The binder covered a surface of phosphopantetheine adenylyltransferase from Bacteroidales where strands and loops meet a helix. Glycine, proline and aromatic residues lined one part, hydrophobic side chains ran along the helix, and charged groups bordered both. The binder was a 70-residue miniprotein whose third helix made most of the contacts.

Target sequence: MTQVSTNKRTALFPGTFNPFTAGHADIARRGLAIFDELIIGVGINASKPKADAEAVLEPIRRLFAGEPRIRVEAYSGLTVDAARQFGATALLRGVRSAKDYDYERDMADINHQLSGIESVILFSKPELGAISSSVVRELQAYGVDTSAFLPK

Starting binder: MNLRSMNVKELIKEVVEIVLEEGVDDLEEVYKEIDEILDEYAEEKDIDDPFELMQLFEYMLEQVLKELNQ

All structures and outcomes here were computed, so they are predictions of binding and not measurements. Each design made two substitutions in the running best and was compared with it. Substituted residues always belong to the binder.

## Design 1: positions 31 and 57

Tyr31 to Met was paired with Phe57 to Tyr. Tyr31, in the second helix, had grazed target Ala46 and Ser47, while Phe57, in the third, lay against Ser47. Predicted affinity was severely compromised, and the starting binder remained the running best. The variant could not be placed reliably on the target, leaving no contacts to show which substitution mattered.

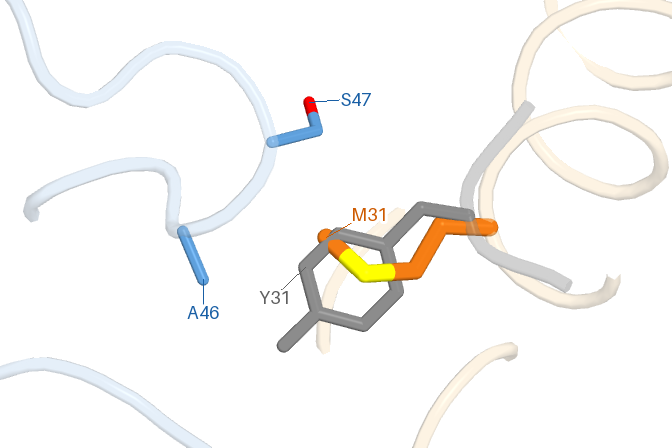
Tyr31 to Met near target Ala46 and Ser47, overlaid on the earlier pose, with the old side chain gray, the new one orange and target residues blue. The close-ups each come from a single predicted structure, whose polar contacts are dashed; the description keeps to bonds found in a majority of the models.

## Design 2: positions 52 and 62

The third helix received Glu52 to Lys and Glu62 to His. Glu52 had rested on target Tyr103, with a backbone hydrogen bond to it, and Glu62 on Leu78. The pair strengthened the predicted interaction, and both entered the running best. Those contacts survived, and Lys52 added a salt bridge to target Asp100, though it also approached the positive Arg96. The charge reversal plausibly helped, but His62 may have contributed too.

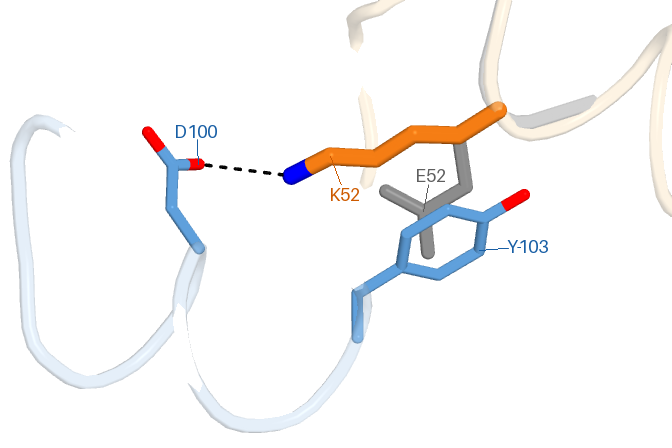
Glu52 to Lys, with target Asp100 and Tyr103.

## Design 3: positions 46 and 47

Asp46 to Thr and Ile47 to Thr altered the loop before the third helix. Asp46 had made a backbone hydrogen bond to target Lys99, while Ile47 had no lasting partner. The binder ended up binding worse in the model, and neither was kept. Neither threonine held a contact, and binder Asp48 lost its hydrogen bond to target Ser134, suggesting a disturbed loop.

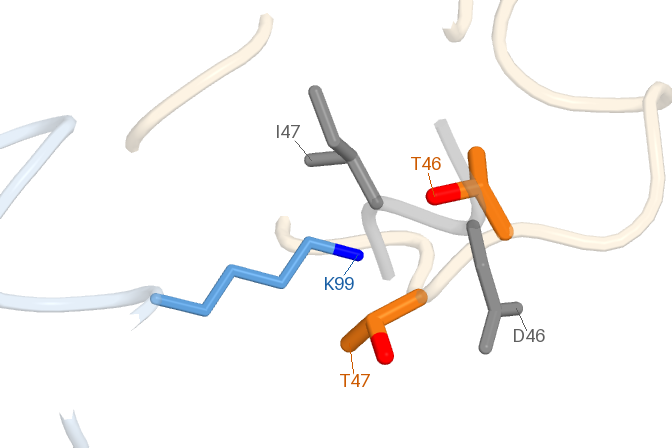
Asp46 to Thr and Ile47 to Thr, with target Lys99.

## Design 4: positions 48 and 57

Asp48 to Glu lengthened the loop residue that bonded to target Ser134, and Phe57 to Leu removed the ring beside Ser47. Predicted affinity fell sharply, so both were dropped. Glu48 formed a salt bridge with target Arg96 and hydrogen bonds with Ser133, while Leu57 lost touch with the target. The binder also moved, drawing its Phe51 away from target Pro14 and Gly15. The new polar bonds apparently could not repay the lost packing.

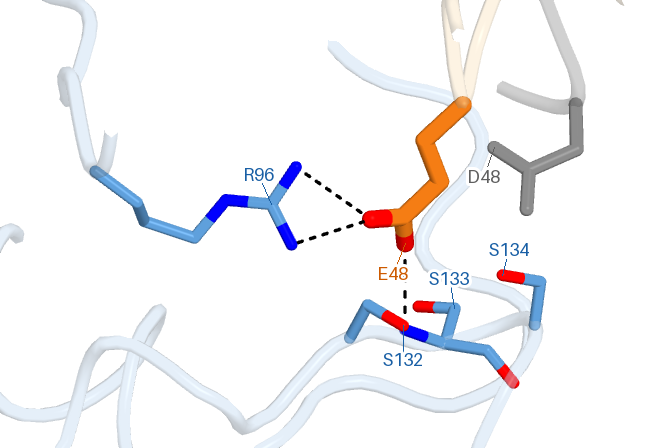
Asp48 to Glu, with target Arg96, Ser132, Ser133 and Ser134.

## Design 5: positions 35 and 51

Asp35 to Glu came with Phe51 to Trp. Asp35, in the second helix, had formed a salt bridge with target Lys48. Phe51, early in the third, had nestled against Pro14, Gly15, Thr16 and Arg93. The modelled interaction weakened greatly, and the pair was discarded. Glu35 lost the bridge, and in a displaced binder Trp51 met target Thr16, Gly43 and Tyr75. The double ring was probably too large for the original site.

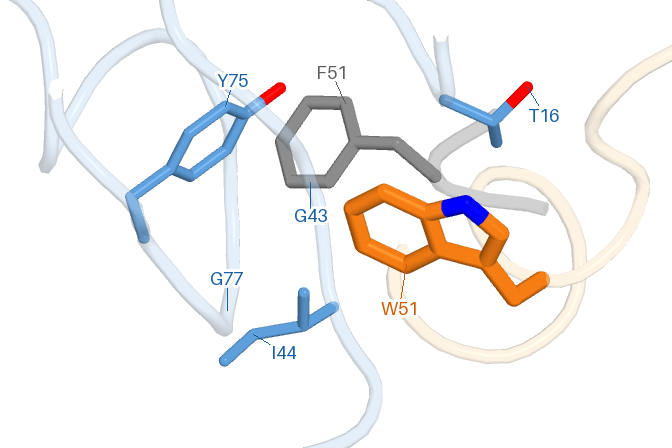
Phe51 to Trp, with the old binder overlaid on the new pose, near target Thr16, Gly43 and Tyr75.

## Design 6: positions 51 and 59

Phe51 to Gln replaced the ring beside target Pro14 and Gly15, and Tyr59 to Arg replaced the one against Ile110 and Leu114. The binder was predicted to bind far worse, and neither substitution was retained. No trustworthy complex emerged. Putting polar or charged groups on two largely nonpolar patches was a likely cause, though their shares could not be separated.

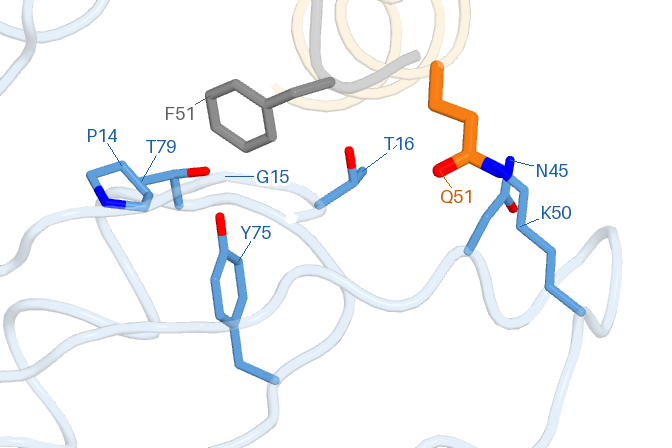
Phe51 to Gln, overlaid on the earlier pose, near target Pro14, Gly15 and Thr16.

## Design 7: positions 8 and 12

The first helix received Val8 to Ile and Ile12 to Leu. Val8 had touched target Tyr103 and Asp106, and Ile12 had brushed Ile110. Predicted affinity was essentially unaltered, and the running best stood. Ile8 additionally reached target Met107 and Ile110, and Leu12 settled against Ile110. Losses elsewhere, including binder Asp48's bond to target Ser134, may have offset this extra packing.

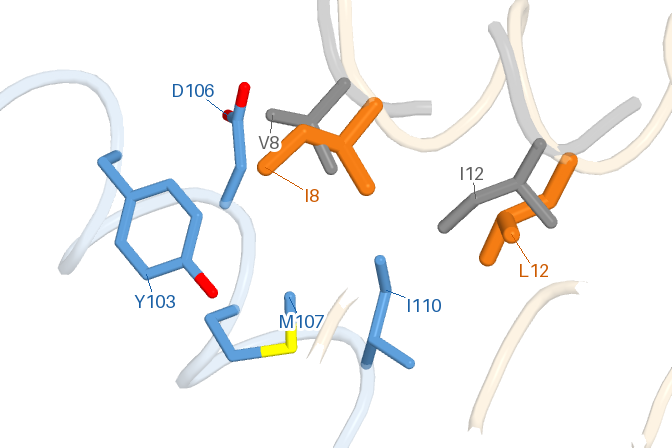
Val8 to Ile and Ile12 to Leu, with target Tyr103, Asp106, Met107 and Ile110.

## Design 8: positions 35 and 51

Asp35 to Leu removed the charge paired with target Lys48, and Phe51 to Tyr added a hydroxyl to the ring at Pro14, Gly15, Thr16 and Arg93. Together they weakened the predicted interaction and were set aside. Leu35 found no partner, and Tyr51 kept the ring's contacts except Thr16. The site may have favored plain phenylalanine, but the lost salt bridge could also explain the decline.

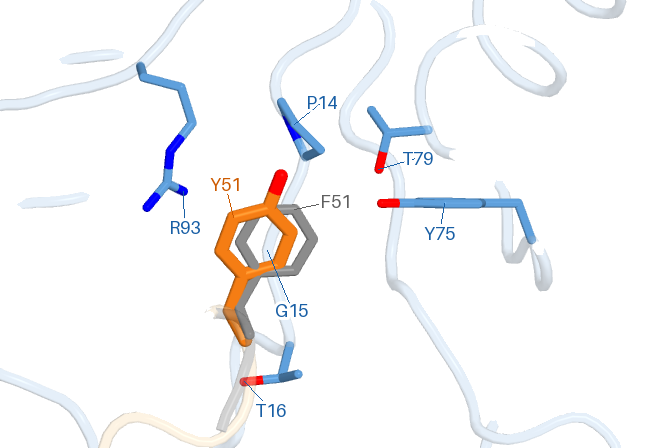
Phe51 to Tyr, with target Pro14, Gly15, Thr16 and Arg93.

## Design 9: positions 7 and 57

Asn7 to Gln changed a loop residue that skimmed target Asp106, and Phe57 to Tyr changed the ring against Ser47. The binder came out binding worse in the prediction, so neither was adopted. Both new side chains lacked stable contacts, and binder Lys9 lost a salt bridge to target Asp109. A small disturbance of the first helix may have added to the loss at position 57.

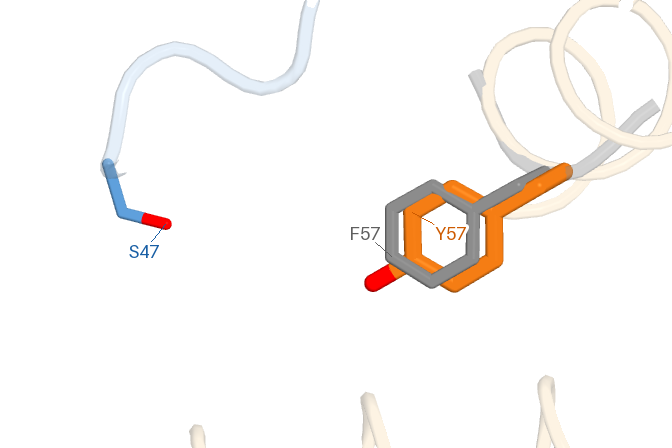
Phe57 to Tyr, with target Ser47.

## Design 10: positions 31 and 62

Tyr31 to Phe was combined with His62 to Arg. Tyr31 had lightly touched target Ser47, and His62 had leaned on Leu78. Computed affinity stayed about level, leaving the running best in place. Phe31 made no lasting contact, while Arg62 kept target Leu78 and gained a salt bridge to Asp81. Binder Gln55 meanwhile traded target Tyr103 and Met107 for Gly77 and Thr79, so gains and losses may have cancelled.

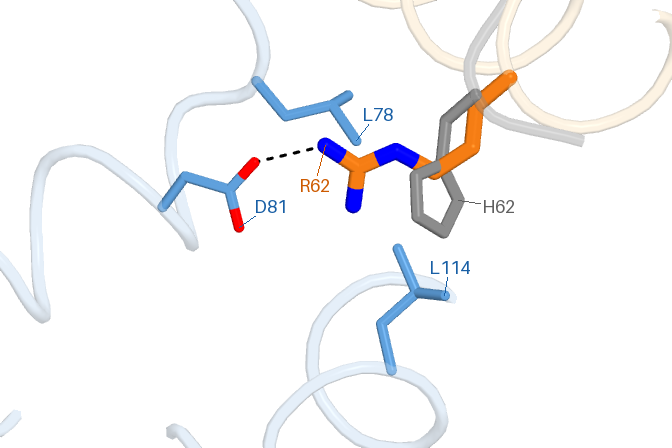
His62 to Arg, with target Leu78, Asp81 and Leu114.

## Design 11: positions 57 and 59

Phe57 to Leu and Tyr59 to Arg replaced third-helix rings that touched target Ser47 and the Ile110–Leu114 patch, respectively. The predicted interaction became far weaker, and both were rejected. The model found no dependable placement. Arginine's charge probably suited the hydrophobic patch poorly, but Leu57 had also appeared in an earlier steep decline.

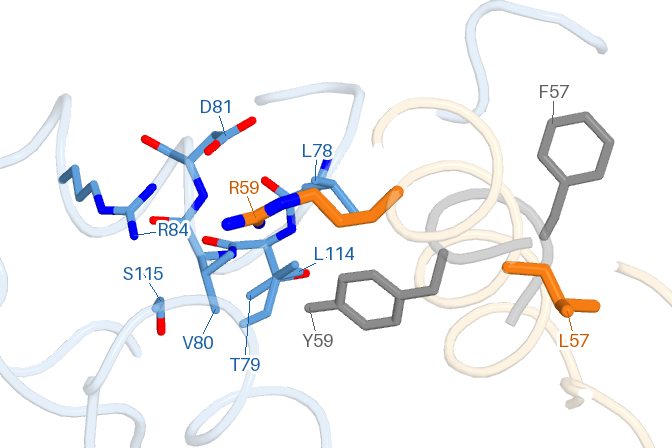
Tyr59 to Arg and Phe57 to Leu, overlaid on the earlier pose, with target Leu78, Asp81 and Leu114.

## Design 12: positions 50 and 54

Pro50 to Asp and Met54 to Phe lay near the start of the third helix. Pro50 had only grazed target Thr16 and Arg137, and Met54 had covered Gly43, Asn45 and Tyr75. The binder was now predicted to bind better, and both joined the running best. Asp50 sat against target Thr16 and formed a salt bridge with Arg137, while Phe54 added Ile44 to methionine's contacts. Binder Asp48 also paired with target Arg96. Charge matching and fuller packing could each have helped.

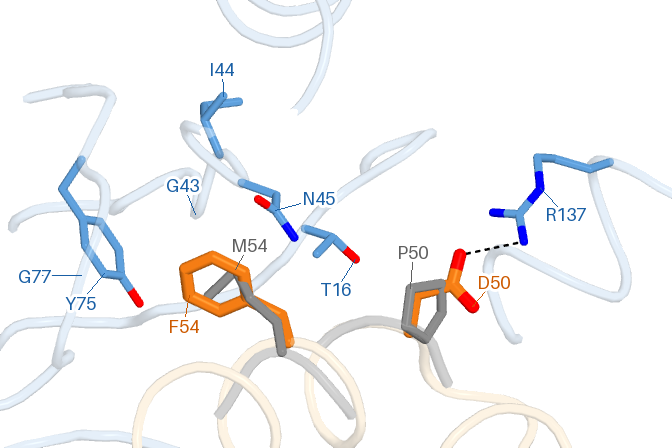
Met54 to Phe and Pro50 to Asp, with target Thr16, Gly43, Ile44, Asn45, Tyr75 and Arg137.

## Design 13: positions 55 and 59

Gln55 to Glu accompanied Tyr59 to Val. Mid-helix Gln55 had hydrogen-bonded to target Tyr103 and Asn111 and touched Met107, while Tyr59 had covered Leu78, Ile110 and Leu114. Predicted affinity changed little, and neither was carried forward. Glu55 lost the Asn111 bond, and Val59 only skimmed the patch. The contacts did not explain this tolerance, though valine, unlike arginine, kept the position nonpolar.

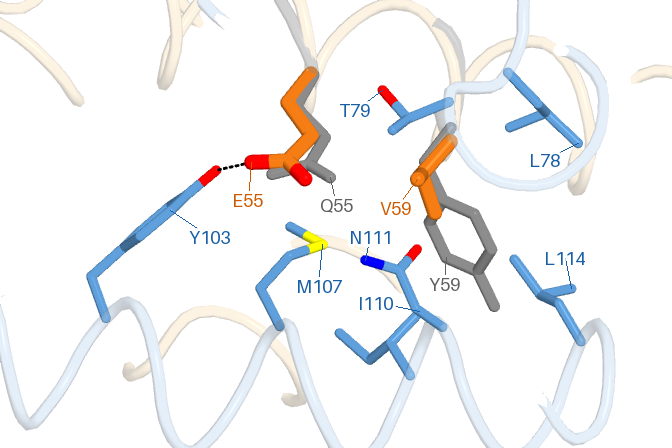
Gln55 to Glu and Tyr59 to Val, with target Leu78, Tyr103, Met107, Ile110, Asn111 and Leu114.

## Design 14: positions 46 and 55

Asp46 to Gly removed the side chain where the loop's backbone bonded to target Lys99, and Gln55 to Glu charged the partner of Tyr103 and Asn111. This weakened the modelled interaction, and the running best held. Gly46 kept its bond, but Glu55 again lacked Asn111, and binder Asp48 lost target Arg96 and Ser134. Since Glu55 had been tolerated once, a loop loosened by glycine was a plausible cause.

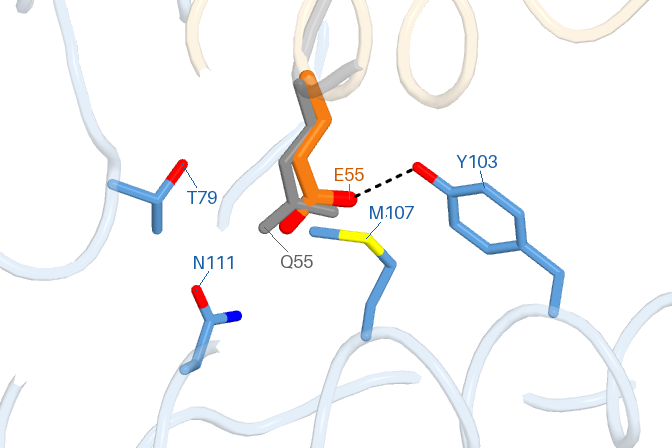
Gln55 to Glu, with target Thr79, Tyr103, Met107 and Asn111.

## Design 15: positions 55 and 58

Gln55 to Glu, at the residue bonded to target Tyr103 and Asn111, was joined by Glu58 to Asn, at the third-helix residue against Gly77. The binder was expected to bind worse, and neither was kept. Glu55 again did without Asn111, while Asn58 still touched Gly77. Comparison with design 13 cast suspicion on Asn58, although its contacts offered no explanation.

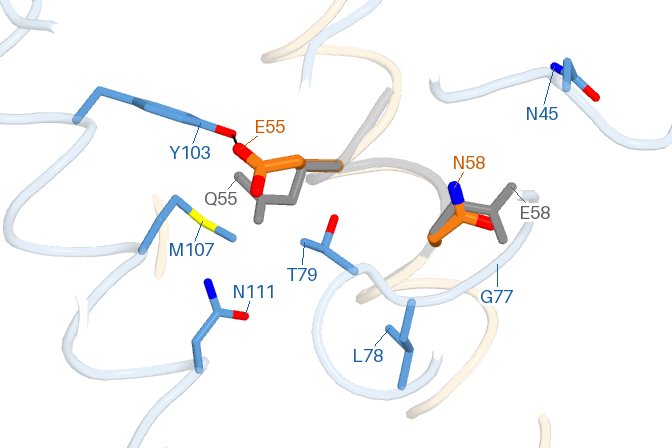
Gln55 to Glu and Glu58 to Asn, with target Gly77, Tyr103, Met107 and Asn111.

## Design 16: positions 9 and 58

Lys9 to His was made with Glu58 to Asn. Lys9, in the first helix, had lain along target Asp106, Asp109 and Ile110, forming a salt bridge with Asp109, and Glu58 had touched Gly77. Predicted affinity was compromised, so the pair was dropped. Both new residues kept those neighbors, but the bridge became a hydrogen bond. Either that weaker pairing or the recurring Asn58 could have been responsible.

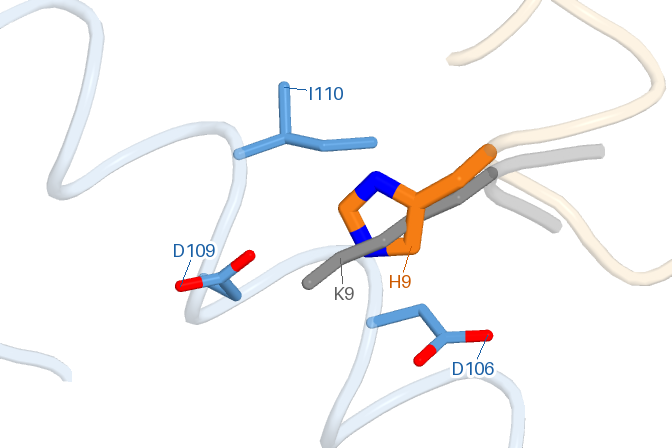
Lys9 to His, with target Asp106, Asp109 and Ile110.

## Design 17: positions 9 and 59

Lys9 to His, at the salt bridge to target Asp109, was combined with Tyr59 to Val, over Leu78, Ile110 and Leu114. The pair left the predicted interaction much as it was and was not adopted. His9 again hydrogen-bonded to Asp109, and Val59 held only Ile110. Histidine thus seemed tolerable, pointing further toward Asn58 in the previous design, unless Val59 was compensating here.

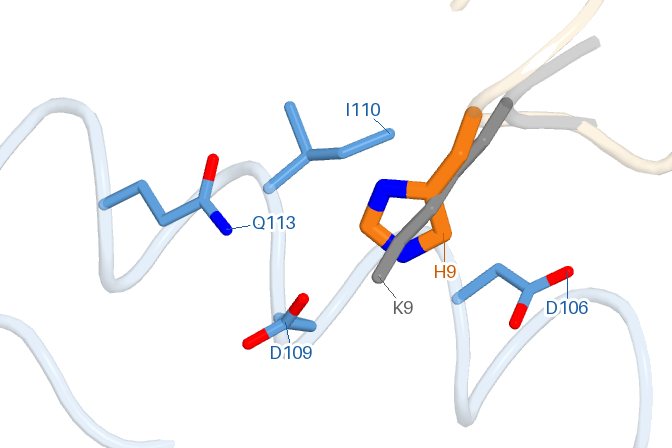
Lys9 to His, with target Asp106, Asp109, Ile110 and Gln113.

## Design 18: positions 48 and 54

Asp48 to Glu was paired with Phe54 to Met. Asp48 had held target Arg96 by a salt bridge and Ser134 by a backbone hydrogen bond, while Phe54 had spanned Gly43, Ile44, Asn45 and Tyr75. The binder ended up with weaker predicted binding, and both were discarded. Glu48 merely brushed Ser134, Met54 missed Ile44, and binder Asp49 lost its salt bridge to target Arg93. A poorer loop fit and reduced packing may both have counted.

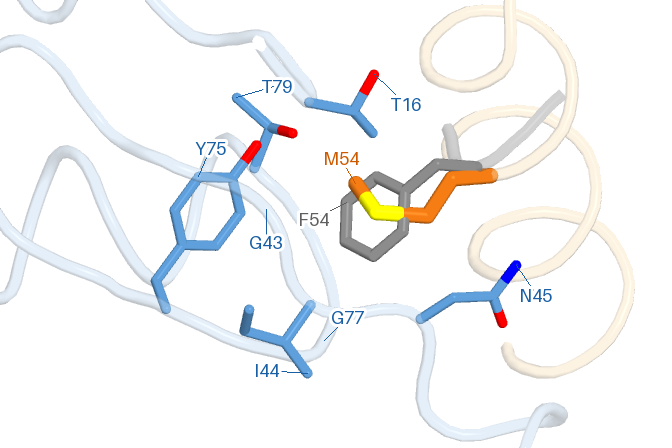
Phe54 to Met, with target Gly43, Ile44, Asn45 and Tyr75.

## The final design and its target

Design 12 was the overall best, carrying Pro50 to Asp, Glu52 to Lys, Met54 to Phe and Glu62 to His. It was predicted to bind far better than the starting binder, with a confidently modelled interface.

Final binder: MNLRSMNVKELIKEVVEIVLEEGVDDLEEVYKEIDEILDEYAEEKDIDDDFKLFQLFEYMLHQVLKELNQ

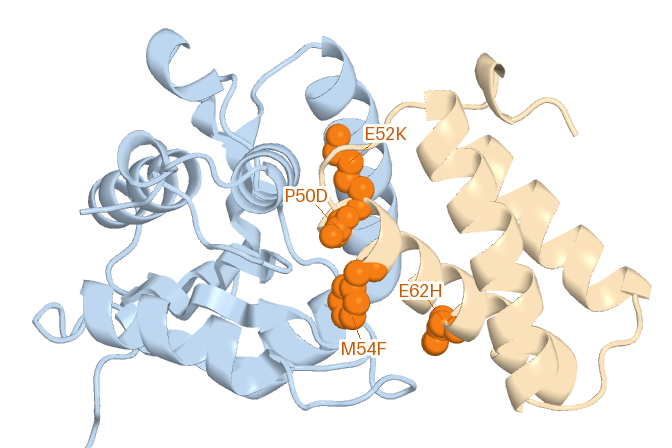
The whole final complex, with the target pale blue, the binder pale orange and side chains that differ from the start as orange spheres.

The predictions favored a nonpolar third-helix core, with phenylalanine at binder position 51 against target Pro14 and Gly15, and another at 54 across Gly43, Ile44, Asn45 and Tyr75. Position 59 took tyrosine or valine near target Ile110, while Val8 or Ile8 met the same target helix. Around this core they favored matched charges, with binder Asp48, Asp49, Asp50 and Lys52 facing target Arg96, Arg93, Arg137 and Asp100, respectively. Binder positions 9, 55 and 62 appeared more forgiving of polar replacements.

The predictions argued against arginine at binder position 59, asparagine at 58, glutamate at 48, and replacing Asp35, Asp46, Phe51 or Phe57, although Phe57 no longer touched the target in the final complex. Because substitutions always came in pairs, each preference remained an inference. Extra contacts alone did not ensure better predicted binding, and the favored designs added charge complementarity while keeping the core in place.